The starting design, an antibody Fv, sat across several strands and loops of a Streptomyces peptidase inhibitor, touching it with all three heavy-chain CDR loops and the first two of the light chain.

Target: MRRSLTTLAMLSATGLAAVGLAPSASAAPKAAPNCPTTYFCIYSGKDYTGWRCMWATPAIPDTIGCGFIRSGLNVASAANSTSNTKTIYTGKSYEGRIGSVKNGTAGNLAGNYQIRSFR

Starting design: VH: QVQLQQSGPRLVRPSQTLSLTCAISGDSVSNDDYTWSWIRQSPSRGLEWLGRTYYEDGWSNDYAVSVKSRITVNPDTSRNQFTLQLNSVTPEDTALYYCARLPDPLNGNLGAFDYWGQGTLVTVSS VL: QSALTQPASVSGSPGQSITISCTGTSSDIGYLDIVSWYQQHPDKAPKVLLYEVNKRPSGVSSRFSGSKSGNTASLTISGLQAEDQADYHCSSLARSSPGVFGGGTKLTVL

Predicted complex (target, then binder):
Amino acid sequence: MRRSLTTLAMLSATGLAAVGLAPSASAAPKAAPNCPTTYFCIYSGKDYTGWRCMWATPAIPDTIGCGFIRSGLNVASAANSTSNTKTIYTGKSYEGRIGSVKNGTAGNLAGNYQIRSFR
Amino acid sequence: QVQLQQSGPRLVRPSQTLSLTCAISGDSVSNDDYTWSWIRQSPSRGLEWLGRTYYEDGWSNDYAVSVKSRITVNPDTSRNQFTLQLNSVTPEDTALYYCARLPDPLNGNLGAFDYWGQGTLVTVSS
Amino acid sequence: QSALTQPASVSGSPGQSITISCTGTSSDIGYLDIVSWYQQHPDKAPKVLLYEVNKRPSGVSSRFSGSKSGNTASLTISGLQAEDQADYHCSSLARSSPGVFGGGTKLTVL
């Protein structure tokens, strides 16, 4: 809601003018300082701290490639610097929907769990 | 203040379609912080989640396995409501039906059904 | 039947503590720490009492507390009061559903 409108306004900004059409100001905004544009980021600590894993791939059916996920740590925060909403799941292969992280937004996750897939 | 107001027939014949509507005030059915569910309650089975609709770069649905072949949950953004259709009902579908909102578990949201409709007792008589 | 098992009824006297259990499987209660409790008075819709096992929404008394061990979650009501007489339902996120529920427990305050 609020974030969706803000995200649309922010797309008129930053860095990727060569993104086919728009001046460099049309790049998607970062959702957190340490989550580069075009990436979806998950963190083992709250407020985008601790270990980080990030992907530019639109959908990941199993996050086991992320080191802190392999180590058994939960995800405490997430940031979506991509242009699309990301749906996050506690299970592999898009099982156990938690909710969605809107493009251009970030936040702390409720509960104690891992994100094992997203799309 | 969010309120969910239900409407629909209370008597349905076997083999027909049960249809209910949940009107939302104080929030939008297209608010992508939430999902919009139908839950029913009977003495023999207690509360039972049936299905939901939600906006997530387009509309999506999830349905309980037990009713997946018979259920449809649709949003209506122009009226700010969502509906339940349950086809081919039997007396086992007799229950008190609720609509309910489920916040996504991000940014301090509960992850529990926080607002419920008033309930609609639907009787399927054979 | 219901996916989670609760006792059908419990009772207690004012001032006492009571505990209501909710037992499931590794696919629901044992899956994650996303377990909720609802209070339901007669002819009323359920109301969130606890979420994420033991967290209270704003306005819910600290007399209500929750815990989980393995595949069993528990709701404890301390300092029992007459207005606590109601039905109580547990719920869990499951691998296959955003909410599987217990059969409900009727609490009688004697």

Numbering runs sequentially along each chain; binder residues are marked heavy or light, and unmarked ones are the target's. Acidic heavy-chain residues paired with Arg97 and Lys102, CDR-H3 lay along Ile98 to Val101, and the light chain covered Thr90 and the loop from Ala110 to Tyr113. All structures were computed, so every binding effect is a prediction rather than a measurement.

The first variant, heavy N107D, changed a CDR-H3 asparagine that had no lasting target contact. What it did was boost predicted binding. The aspartate found no steady partner either, although heavy Pro105 now touched Leu109, so the contacts left the gain largely unexplained. This became the working design.

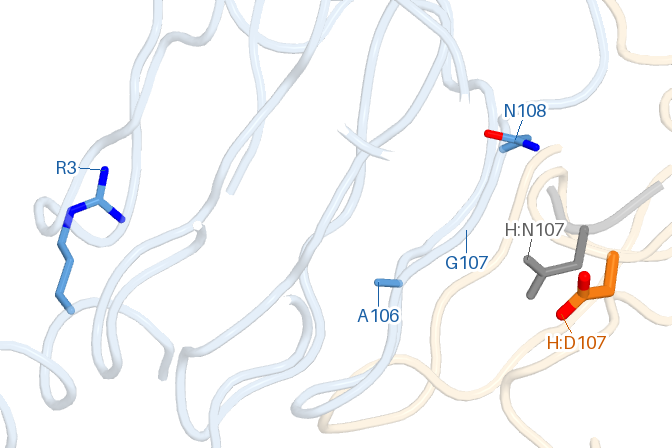
Heavy N107D near target Ala106, Gly107 and Asn108, with the old side chain gray, the new one orange and the target blue. Throughout, dashed lines are the polar contacts of just the one model drawn; the text follows the consensus of the predictions, so the two can differ.

Heavy D32T/D104Y/L110F replaced, respectively, a salt-bridge partner of Lys102, a hydrogen-bond partner of Ser100 and a leucine resting on Ala110. Carrying these mutations, the binder formed a far weaker predicted interaction than the working design. No reliable pose emerged. Removing two carboxylates from beside a basic surface may have hurt, but no mutation could be singled out.

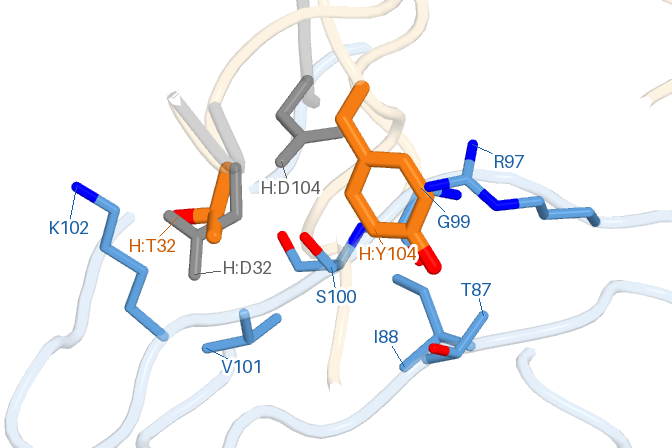
Heavy D104Y and D32T, laid onto the earlier pose, near target Arg97, Ser100 and Lys102.

Light I34L reshaped a side chain lying against Gly111 and Tyr113. With it in place, predicted binding fell. The leucine kept Gly111 but lost Tyr113, and heavy Leu110 left Ala110. In these surroundings, moving the side-chain branch apparently loosened the fit.

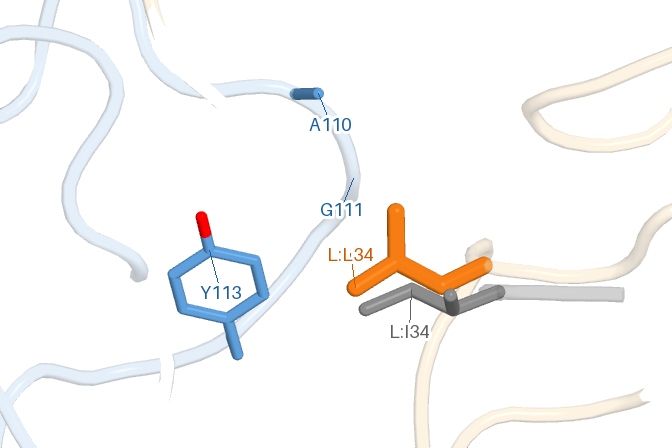
Light I34L beside target Ala110, Gly111 and Tyr113.

Heavy D33E/T35D/P105N altered an aspartate paired with Lys102, a threonine grazing Arg97 and a proline nestled against Ile98, Gly99 and Leu109. The predicted effect on binding, judged against the working design, was a large reduction. The binder could not be placed with confidence. Losing proline's rigidity and nonpolar surface was one plausible cause.

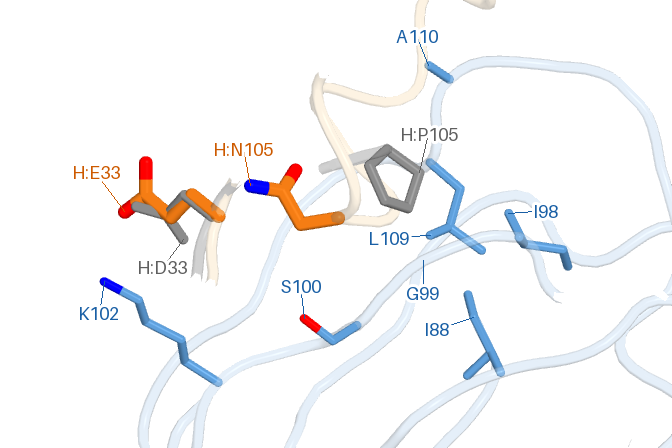
Heavy P105N and D33E, laid onto the earlier pose, near target Ile98, Lys102 and Leu109.

Heavy D33E/light E52T lengthened the same Lys102 partner and shortened a glutamate that touched Ala110 and hydrogen-bonded to the Gly111 backbone. In the model, the pair appeared to leave the binder worse at binding. Heavy Glu33 touched Lys102 without a salt bridge, and light Thr52 only brushed Ala110 and Gly111. Either lost polar interaction could have been responsible.

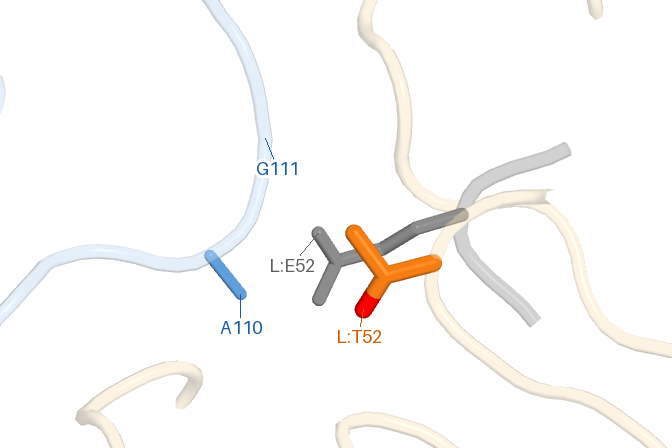
Light E52T beside target Ala110 and Gly111.

Heavy R52H removed a positive charge close to the likewise positive Arg97. Following this mutation, the complex showed greatly impaired predicted binding. Its arrangement became uncertain, leaving no contacts to explain the loss. The arginine may have supported its acidic CDR-H2 loop in a way that outweighed any repulsion.

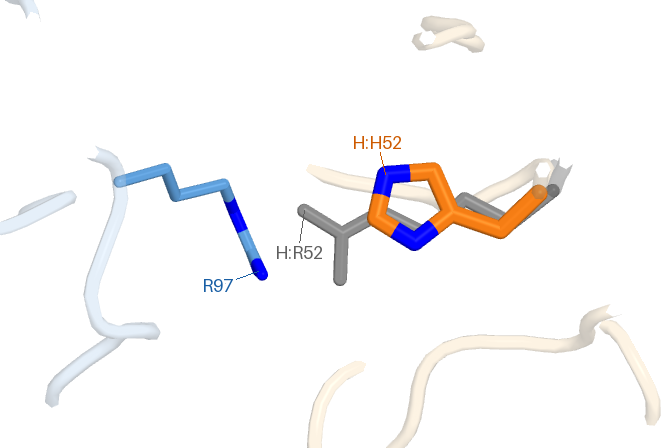
Heavy R52H near target Arg97.

Heavy E56W/P105M/L106I replaced a glutamate bonded to Thr87 and Arg97, the proline on Ile98 and a leucine contacting Val101, Ala106, Gly107 and Leu109. What this did was sharply reduce predicted binding. No dependable pose was found. A lost salt bridge, added bulk or a reshaped CDR-H3 could each have contributed.

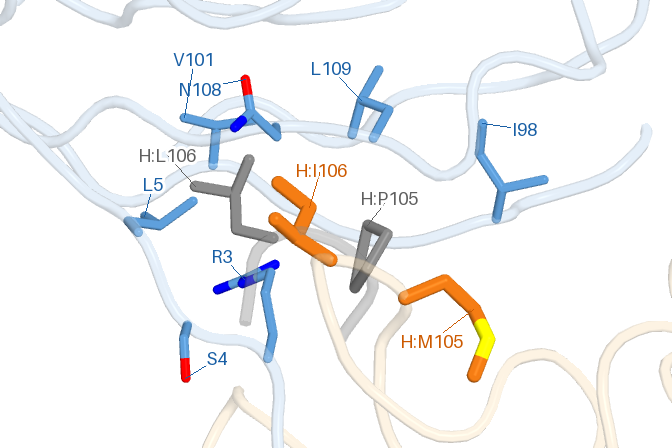
Heavy L106I and P105M near target Ile98, Val101 and Leu109.

Heavy E56D/light L32F/light I34L shortened that same glutamate and changed two neighbors of Tyr113, which also touched Thr90 and Gly111, respectively. Carrying all three, the binder formed a far stronger predicted interaction, and the variant became the working design. Heavy Asp56 kept Thr87 and Arg97 and added a hydrogen bond to Ser100. Light Phe32 retained its packing and made a backbone hydrogen bond with Asn112, while light Leu34 reached Ala110, Gly111 and Tyr113. Heavy Asp107 also engaged the Asn108 backbone. Credit could not be divided, but light I34L, unfavorable alone, perhaps fitted better beside the phenylalanine.

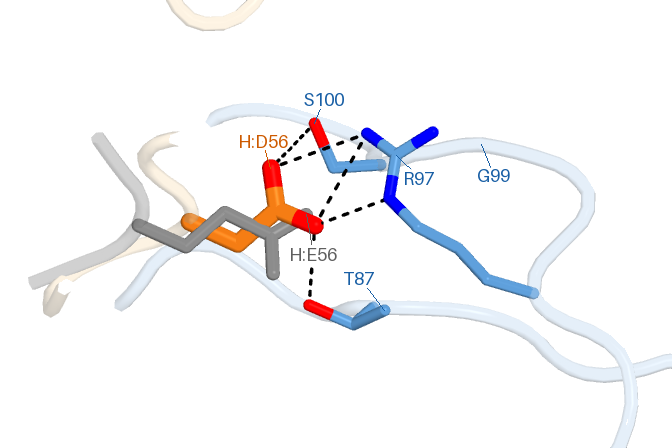
Heavy E56D among target Thr87, Arg97 and Ser100.

Heavy D32W/D104P removed aspartates that formed salt bridges with Lys102 and Arg97, respectively. With these mutations in place, predicted binding fell steeply. The tryptophan lay against Thr85 and Lys102, the proline made no stable contact, and heavy Asp33 switched from Lys102 to Arg97. Nonpolar packing seemed a poor substitute for charge pairing here.

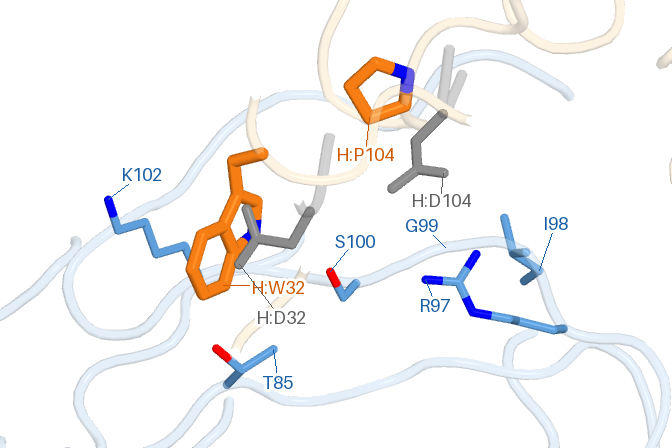
Heavy D32W and D104P near target Thr85, Arg97 and Lys102.

Heavy L106Y enlarged a leucine that by now touched only Leu109. Its predicted effect on binding was roughly neutral. The tyrosine kept Leu109 and hydrogen-bonded to the Ser100 backbone, but heavy Asp107 lost a bond to Asn108, possibly offsetting the gain. The working design kept leucine.

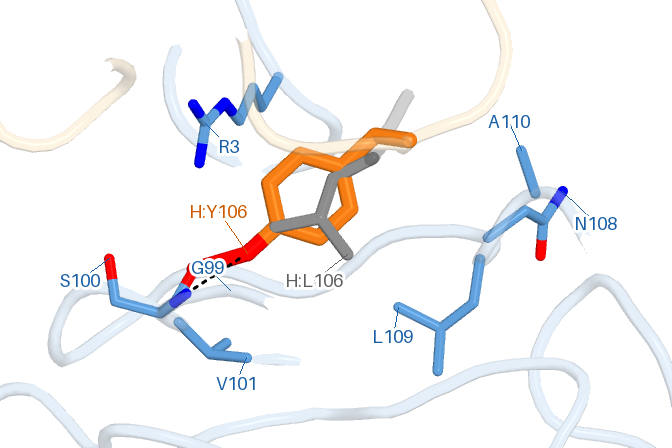
Heavy L106Y near target Ser100, Asn108 and Leu109.

Light Y31G removed a ring that now merely skimmed Asn112. In the model, it appeared to leave the binder far worse at binding. The pose became unreliable, which so faint a contact could not explain. The tyrosine may have helped hold CDR-L1 in shape.

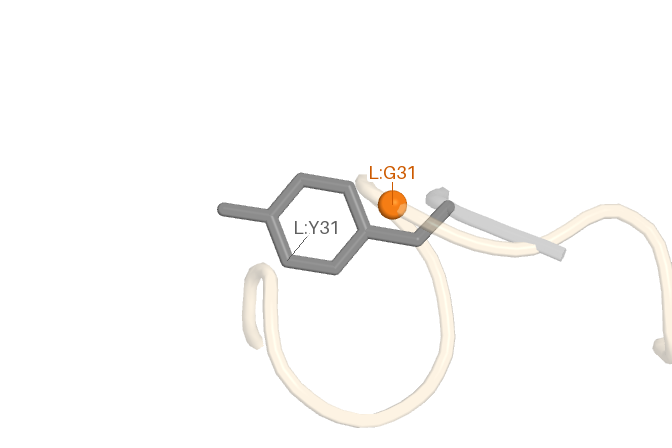
Light Y31G, with no target residue close enough to be drawn.

Heavy G58R/S60D placed charges at two CDR-H2 positions lacking steady target contacts. Following these mutations, the complex showed improved predicted binding, and both joined the working design. Heavy Arg58 hydrogen-bonded to Thr87 and Tyr89 and lay against Arg119, heavy Asp60 formed a salt bridge with Arg119, and heavy Asp57 bonded to Thr85. The wider polar network probably helped, with the new aspartate perhaps easing repulsion between the arginines.

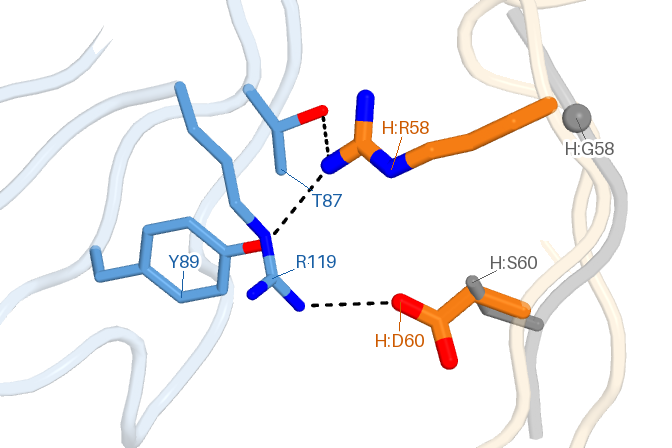
Heavy G58R and S60D beside target Thr87, Tyr89 and Arg119.

Light F32I/R95G trimmed a ring resting on Thr90 and Tyr113 and an arginine lying along Thr90 and Gly91. What this did was greatly reduce predicted binding. The isoleucine held only Tyr113, without the Asn112 backbone bond, and the glycine scarcely reached the target. Together they probably left Thr90 poorly covered.

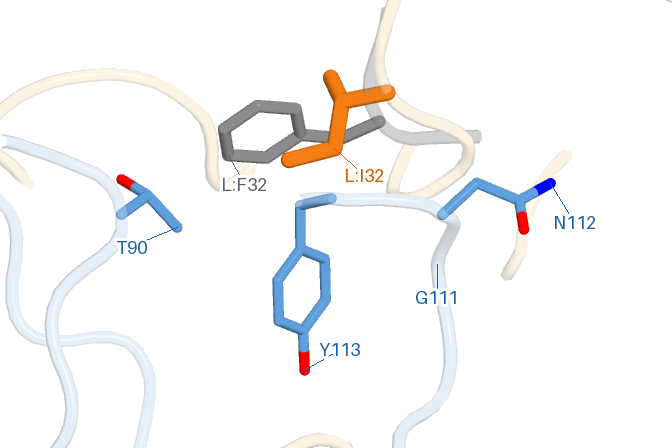
Light F32I near target Thr90, Asn112 and Tyr113.

Heavy R52Q/D56Y/L106W replaced an arginine now bonded to the Arg97 backbone, the aspartate linking Thr87, Arg97 and Ser100, and the leucine on Leu109. Carrying these, the binder formed a far weaker predicted interaction. No trustworthy pose remained. Disruption of the network around Arg97 was a reasonable suspect, as was the added bulk.

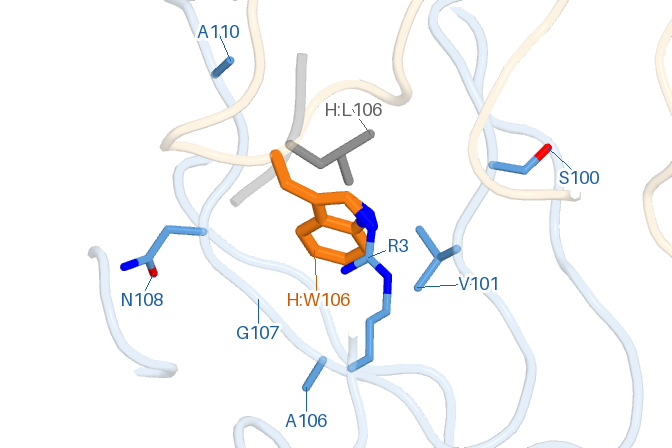
Heavy L106W near target Val101, Gly107 and Asn108.

Heavy D56E/light Y31A lengthened that linking aspartate and truncated the tyrosine skimming Asn112. With both in place, predicted binding fell sharply. The glutamate kept Thr87 and Arg97 but lost the Ser100 hydrogen bond, and heavy Arg52 and heavy Asp57 lost bonds to the target backbone. The alanine still grazed Asn112. A poorer CDR-H2 fit, the missing ring or both may have been responsible.

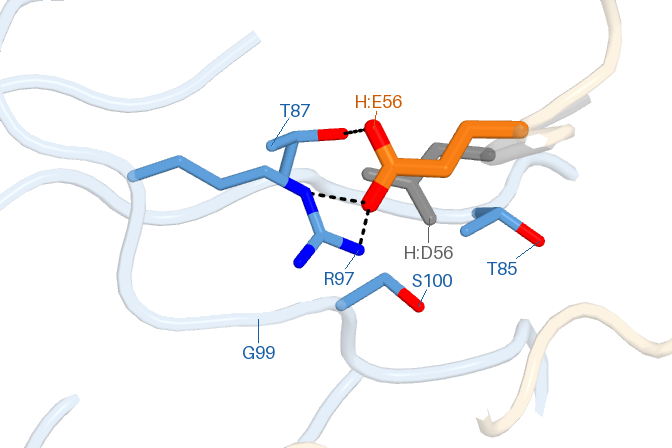
Heavy D56E among target Thr87, Arg97 and Ser100.

The best design overall carried heavy E56D/G58R/S60D/N107D and light L32F/I34L. Its interface was modeled with confidence, and it was predicted to bind far better than the starting design.

Final design: VH: QVQLQQSGPRLVRPSQTLSLTCAISGDSVSNDDYTWSWIRQSPSRGLEWLGRTYYDDRWDNDYAVSVKSRITVNPDTSRNQFTLQLNSVTPEDTALYYCARLPDPLDGNLGAFDYWGQGTLVTVSS VL: QSALTQPASVSGSPGQSITISCTGTSSDIGYFDLVSWYQQHPDKAPKVLLYEVNKRPSGVSSRFSGSKSGNTASLTISGLQAEDQADYHCSSLARSSPGVFGGGTKLTVL

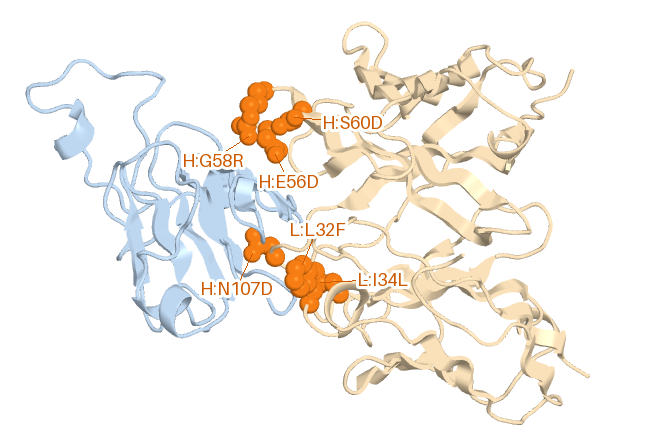
The final complex, with the target pale blue, the binder pale orange and side chains differing from the start as orange spheres.

The predictions favored short acidic side chains facing this target's basic residues: aspartates at heavy 32 and 33 for Lys102, heavy 56 and 104 for Arg97, and heavy 60, accompanied by heavy Arg58, for Arg119. Aspartate was also preferred at heavy 107. The favored nonpolar contacts came from heavy Pro105 on Ile98, leucine or tyrosine at heavy 106 on Leu109, and light Phe32 together with light Leu34 on Tyr113, although many of these preferences rested on combined mutations. The predictions argued against trading interface carboxylates for bulky rings, trimming the side chains around Thr90, and replacing heavy Arg52 or light Tyr31, both of which mattered more than their contacts suggested.